Nanobody variants against a Streptomyces DUF3558 protein

The starting design is a 121-residue nanobody that sets all three CDR loops against a DUF3558 domain-containing protein from Streptomyces. Every structure and binding outcome here is predicted, and none is measured.

Target sequence: MRFARTLATAGTVVALASVSACGLPSAGSPQEAGDFLKSTLHCESIDIASPPEVQRVEAMGMTGINGGGECEDPAGDDGDVDFLTIEDMEAFQTAVKGDDDEQDELMIGDDFVVDPSSDDQRHQLLKAGLLFLNCTPDFKAPPGKTADDGEIEGCSTTDYSEDLD

Starting nanobody: EVQLVESGGGVVQPGGSLRLSCAASGFTFRIKIMYWYRQAAGIERELIASILRPGGKYYVDSVKGRFTISRDNSENTMYLQMNSLRAEDTGLYYCAALTYLFRDDPDLLYWGQGTLVTVSS

Predicted structure:
Amino acid sequence: MRFARTLATAGTVVALASVSACGLPSAGSPQEAGDFLKSTLHCESIDIASPPEVQRVEAMGMTGINGGGECEDPAGDDGDVDFLTIEDMEAFQTAVKGDDDEQDELMIGDDFVVDPSSDDQRHQLLKAGLLFLNCTPDFKAPPGKTADDGEIEGCSTTDYSEDLD
Amino acid sequence: EVQLVESGGGVVQPGGSLRLSCAASGFTFRIKIMYWYRQAAGIERELIASILRPGGKYYVDSVKGRFTISRDNSENTMYLQMNSLRAEDTGLYYCAALTYLFRDDPDLLYWGQGTLVTVSS
Repeated sequence: MRFARTLATAGTVVALASVSACGLPSAGSPQEAGDFLKSTLHCESIDIASPPEVQRVEAMGMTGINGGGECEDPAGDDGDVDFLTIEDMEAFQTAVKGDDDEQDELMIGDDFVVDPSSDDQRHQLLKAGLLFLNCTPDFKAPPGKTADDGEIEGCSTTDYSEDLD
Repeated sequence: EVQLVESGGGVVQPGGSLRLSCAASGFTFRIKIMYWYRQAAGIERELIASILRPGGKYYVDSVKGRFTISRDNSENTMYLQMNSLRAEDTGLYYCAALTYLFRDDPDLLYWGQGTLVTVSS
């Protein structure tokens, strides 16, 4: 259900923008994902992961990634925030689904993922258009919340999180 | 505040088994790399196992096939199942974590207090 493409005219932006069927934010690169986080969470700086750091994390089972980094010293006192850029979201969600039967609380865009450290950050990211990834068995959003299909069977994107109780 | 609390150490005969636990709090556990280190008397701590996901486990050769690392994200707990224990496995076992996914600098690790394993005949 992916919707792709906004055509740009000559002389301004030559880009085909990818927008998911759910309207999730799209980054396109680790730098752009970092910029999204800096504006949303007010990071003092963004530290982009080096290729060897990314390869190590991918080799340890974080499949489908092609980059990542850290939002350093965001507003609040809960610590820095890791993010991942995703080249194969089906592979990524398959790996997440395989871990356990508890919601991961990872927040997902079209091509990037964020691991927030606090409820304030979760609220800020929801307002910015990210959703929670929920791959627990038989998940159904409670009344007043929504859930849409993820990229694989058994995963959903939702505005519901148990951590926000 | 980051806290790591090990348990499950004790005295066991060679060939025996122990299961260590590390309860974690104060950080988002689910996508962080967790480590087991051990320290024999008079030497530096050595990494013996690490885990990110069930398919992303590492073991040093001296424990491979005998030790199994696992994690339960719903309990914020990491485990080390130690089988076929030997006298040279005696030492203080530490749980460790980085609260950053991509950094792997050992100087930035958070440490538990350690749990003592003694393998004696």

Numbering is sequential along each chain and follows no antibody scheme. In CDR1, T28, I31 and K32 gather around target D115. The binder's I33 and L52 rest against target M60, while its R53 pairs with target D99. In CDR3, L101 and F102 cover target V57 and L84, R103 pairs with target D47, E70 and E72, and D104 with target R56. The target also has a D104 of its own. Each candidate is compared with the baseline, the best design up to that point.

Candidate 1, K32->H/F102->N, scores far below the starting baseline. It removes the lysine that pairs with target D82 and D115, and the ring that lies across target A49, V54, V57 and L84. No reliable complex emerges, so the new contacts are unknown, and this pair alone cannot apportion the loss.

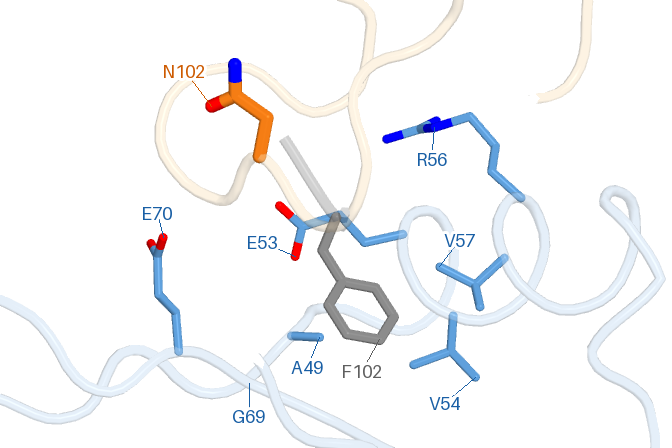
F102->N beside target A49, V54, R56 and V57, with the old side chain gray, the new one orange and target residues blue. Throughout, dashed lines are the polar contacts of just the one model drawn; the discussion ignores those that don't recur across predictions.

Candidate 2, L52->K, is predicted to bind far worse. The CDR2 leucine touches target M60 and M62, whereas the lysine variant cannot be placed with confidence. A likely reason is the cost of stripping water from a charge that faces nonpolar methionines.

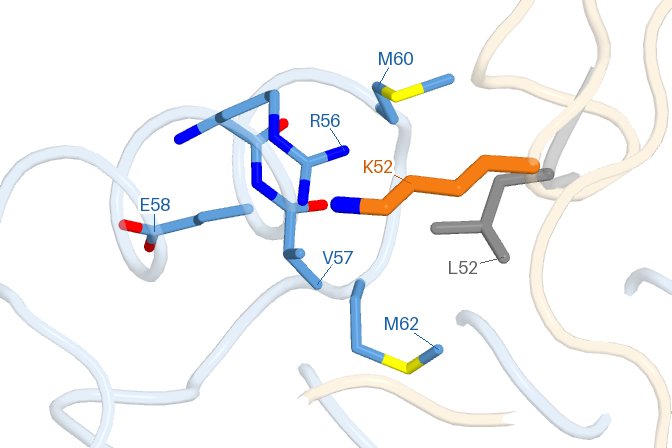
L52->K, laid onto the earlier pose, near target V57, M60 and M62.

Candidate 3, R30->S, scores level with the baseline and is not kept. Contact at this CDR1 position moves from target E105 to target D104. The arginine makes no salt bridge despite its acidic surroundings, which may explain why a small neutral residue serves equally well.

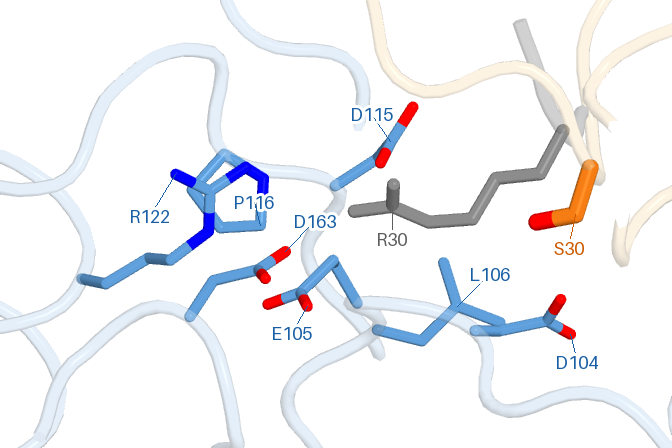
R30->S near target D104, E105 and D115.

Candidate 4, T28->I/L101->D, is strongly disfavored by the calculation, and its binding geometry is uncertain. Isoleucine lacks the hydroxyl available to T28 for its hydrogen bond with target D115. Aspartate would put a negative charge where leucine meets target V57, L84 and the already acidic D82. Either change could contribute.

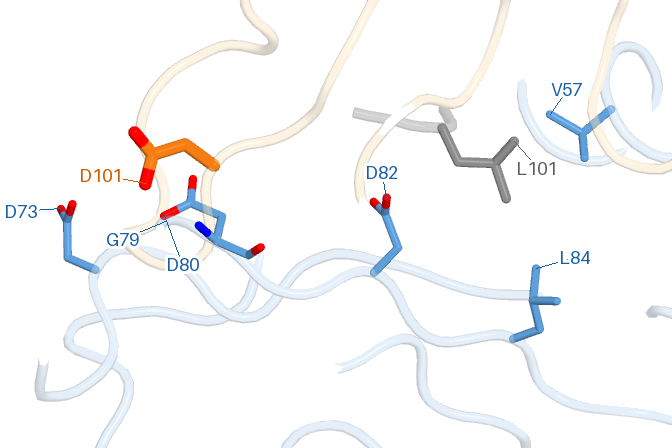
L101->D, laid onto the earlier pose, among target V57, D82 and L84.

Candidate 5, Y100->F, leaves predicted binding about the same, so tyrosine stays. The CDR3 ring still leans on target E70 but loses its contact and hydrogen bond with target D80. That bond appears to add little, perhaps because water can replace it.

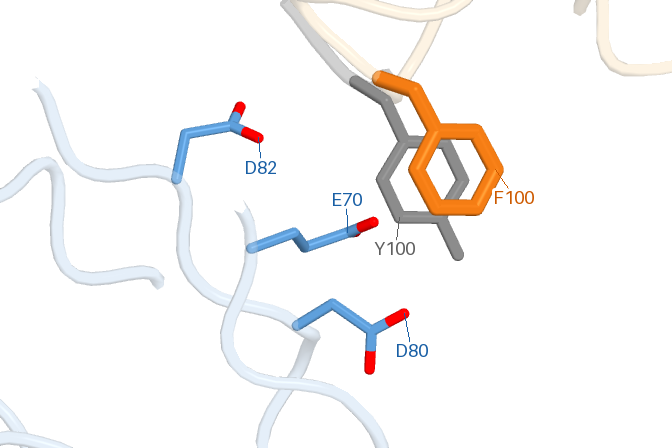
Y100->F with target E70, D80 and D82.

Candidate 6, I33->R/Y100->F, is expected to reduce affinity sharply and yields no dependable pose. Since Y100->F alone is neutral, suspicion falls on the arginine, which brings a long, charged side chain to the spot where I33 meets target M60.

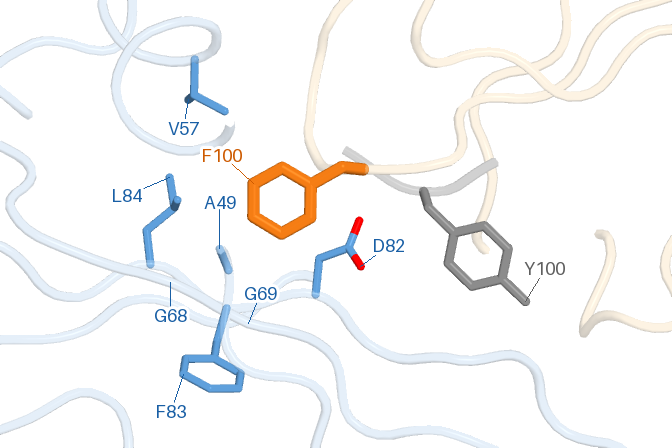
Y100->F shown with target A49, V57, D82 and L84.

Candidate 7, Y100->N/L101->N, scores below the baseline. N100 trades the ring's contacts with target E70 and D80 for a hydrogen bond to target D47. N101 keeps the backbone hydrogen bond to target R56, but loses the one to D82 and the packing against V57, D82 and L84. Asparagine is close to leucine in size, so its polarity is a plausible cause, though the substitutions are not separated here.

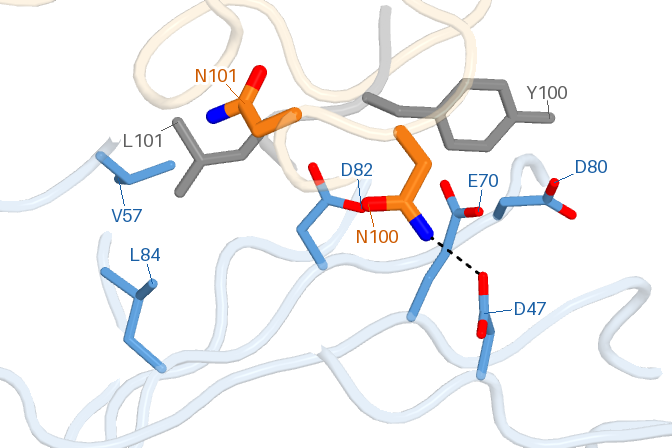
Y100->N/L101->N near target D47, V57, D82 and L84.

Candidate 8, K32->H on its own, is predicted to bind worse. The salt bridges to target D82 and D115 vanish with nothing lasting in their place, and binder R53 parts from target M62. Histidine, shorter and mostly neutral, probably lacks the reach and charge needed. The drop is smaller than in candidate 1, suggesting that F102->N adds its own cost there.

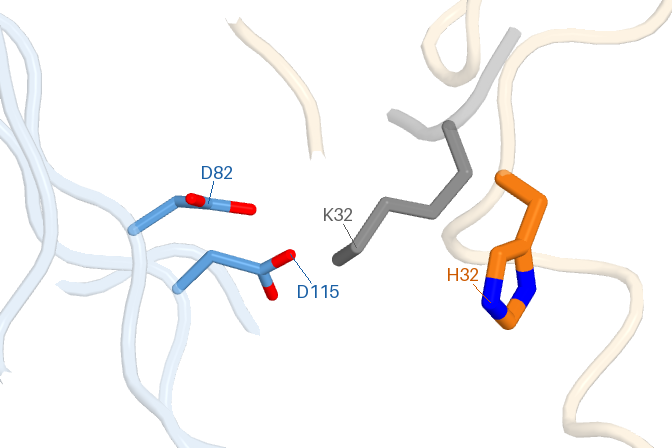
K32->H with target D82 and D115.

Candidate 9, L101->K/D104->K, falls far below the baseline, with no trustworthy placement on the target. One lysine replaces a hydrophobic contact with target V57 and L84, and the other reverses the charge facing target R56. Both are plausible penalties.

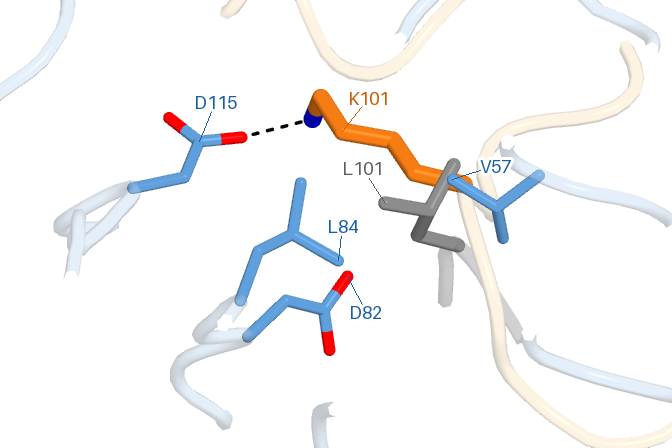
L101->K near target V57, D82 and L84.

Candidate 10, I33->Y/Y100->N, is neither favored nor disfavored and is set aside. Y33 maintains contact with target M60, while N100 finds no consistent partner. The nanobody shifts, bringing its P54 against target M62 and L106 and drawing its I31 away from M62 and D115. Tolerance of N100 here points to L101->N as the likelier problem in candidate 7.

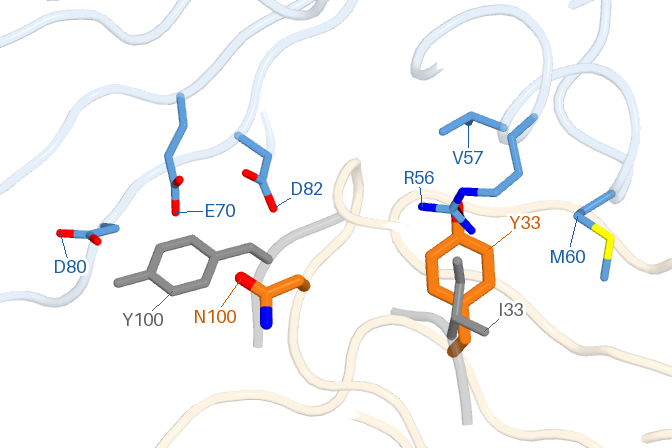
I33->Y/Y100->N with target M60, E70 and D80.

Candidate 11, D104->Y in CDR3, scores about even, leaving the starting design as baseline. The salt bridge with target R56 gives way to a glancing contact. This ion pair seems dispensable, which casts suspicion on L101->K in candidate 9, although reversing a charge is harsher than removing it.

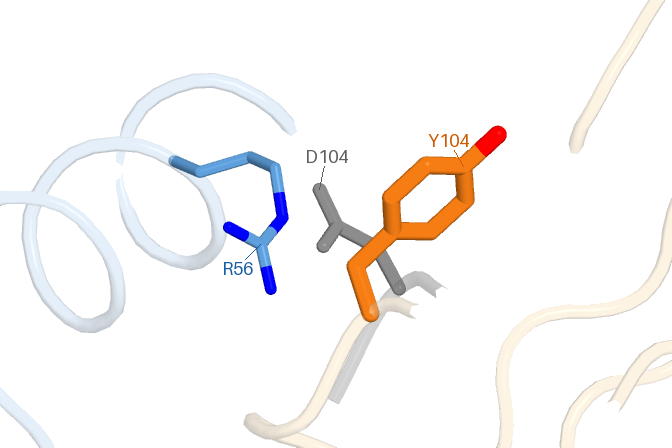
Binder D104->Y beside target R56.

Candidate 12, T28->K/T99->P, is expected to enhance affinity and becomes the baseline. K28 turns a hydrogen bond with target D115 into a salt bridge, touches target S117 and hydrogen-bonds to the backbone of target P116. T99 only grazes target D82, and P99 has no stable contact, though proline may stiffen CDR3. Elsewhere, binder K32 loses its bridge to D115 and binder Y100 leaves target E70. The gain cannot be assigned to either substitution alone.

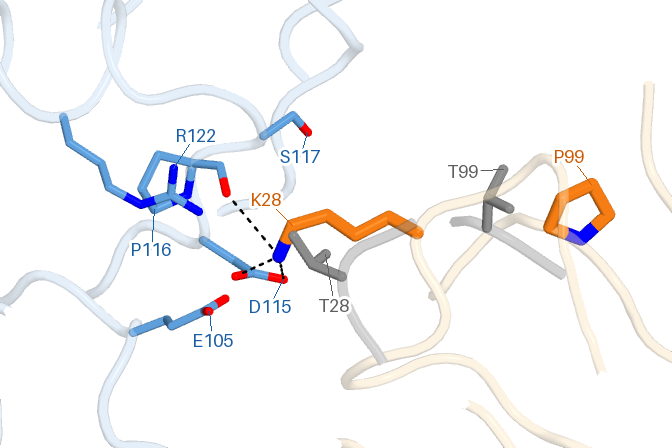
T28->K/T99->P with target D115, P116 and S117.

Candidate 13, R30->K/I31->V, scores above that baseline and is carried forward. R30 had touched target E105, and I31 target M62 and D115, yet neither replacement holds a steady contact. The pose moves: binder F29 meets target G79, binder Y35 meets target M60, and binder K32 regains D115, while the binder's K28 and R53 lose some packing. The new side chains' contacts do not explain the gain, which may come from this reseating.

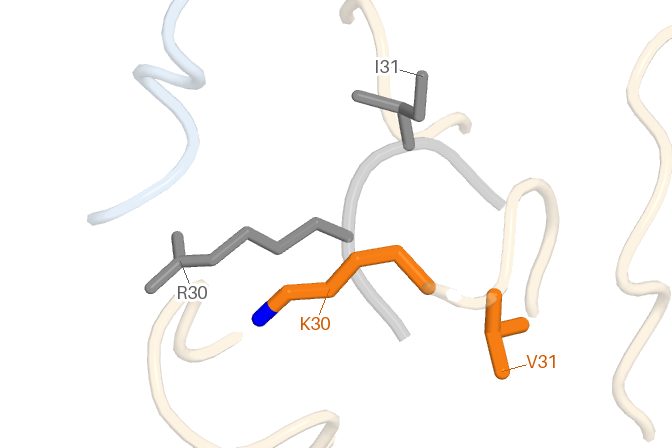
R30->K/I31->V, with the old binder laid onto the new pose.

Candidate 14, F102->L, is heavily disfavored by the calculation. Leucine still reaches target A49, V57, G68, G69 and L84, and makes a backbone hydrogen bond to target R56, but no longer touches E53 and V54 on the target helix. Hydrophobicity alone seems insufficient, and the broad aromatic ring probably fills this site more completely.

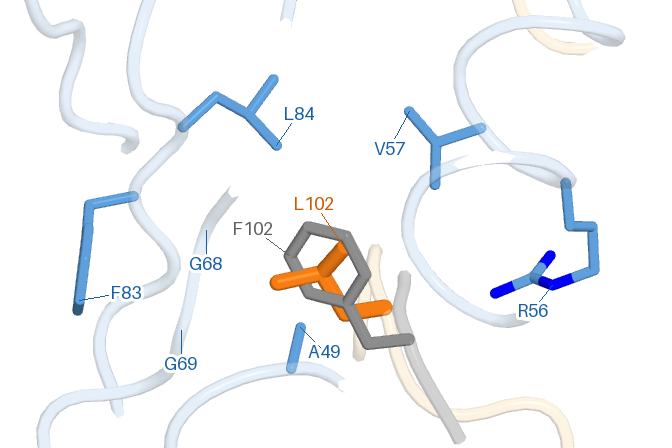
F102->L among target A49, V57, G68, G69 and L84.

Candidate 15, P54->I, is predicted to bind better and is kept. This CDR2 position retains target M62 and L106 and exchanges L84 for D115. Binder K30 now pairs with target D115 and binder K57 with target D101, while the bridges from binder K32 to D115 and binder R71 to target D104 are lost. Isoleucine may fit the nonpolar patch better, or removing proline may let the loop adjust.

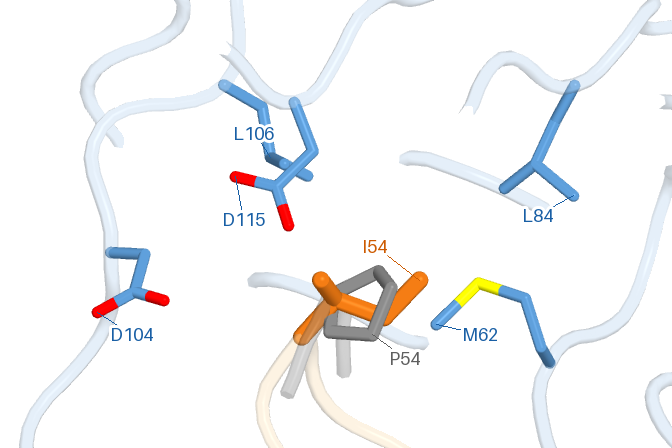
P54->I near target M62, L84, L106 and D115.

The best design overall is candidate 15, which carries T28->K/R30->K/I31->V/P54->I/T99->P. It scores far above the start, and its interface is predicted with confidence.

Final nanobody: EVQLVESGGGVVQPGGSLRLSCAASGFKFKVKIMYWYRQAAGIERELIASILRIGGKYYVDSVKGRFTISRDNSENTMYLQMNSLRAEDTGLYYCAALPYLFRDDPDLLYWGQGTLVTVSS

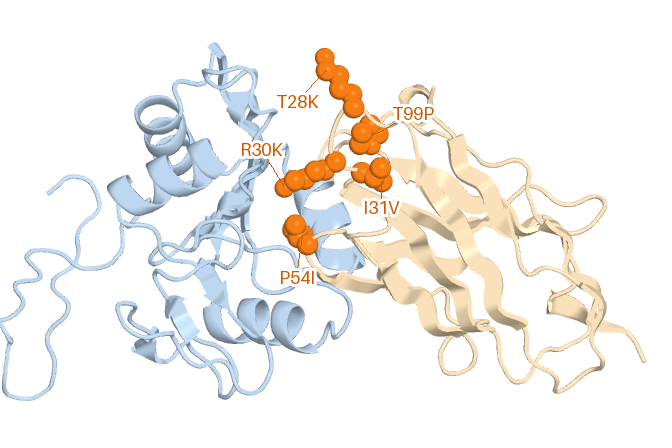
The whole final complex, with the target pale blue, the binder pale orange and side chains that differ from the start as orange spheres.

The predictions favor a binder that covers this target's nonpolar patches and offers positive charges to the surrounding acids. In CDR3, they favor phenylalanine at 102, spanning target A49, E53, V54, V57 and L84, and leucine at 101 against target V57, with both backbones hydrogen-bonded to target R56. Target M60 calls for hydrophobic or aromatic partners, supplied by binder I33, Y35, L52 and Y58. Against target M62 and L106, isoleucine is preferred to proline at binder position 54.

Among the charges, the clearest case is binder K32 facing target D82. The final model also pairs binder K30 with target D115, R53 with target D104 and D115, K57 with target D101, and R103 with target E70 and E72, although these pairs are not tested individually. Like charges remain close between binder K30 and target R122, and between binder D72 and target E102.

Binder positions 100 and 104 appear tolerant, as does 30, at least in the starting pose. The calculations argue against a smaller residue at 102, histidine at 32 and lysine at 52. On the evidence of paired substitutions, they also disfavor arginine at 33 and polar or charged residues at 101. Acidic as this target is, positive charge appears to help where it can reach a carboxylate and to hurt where it displaces a hydrophobic contact.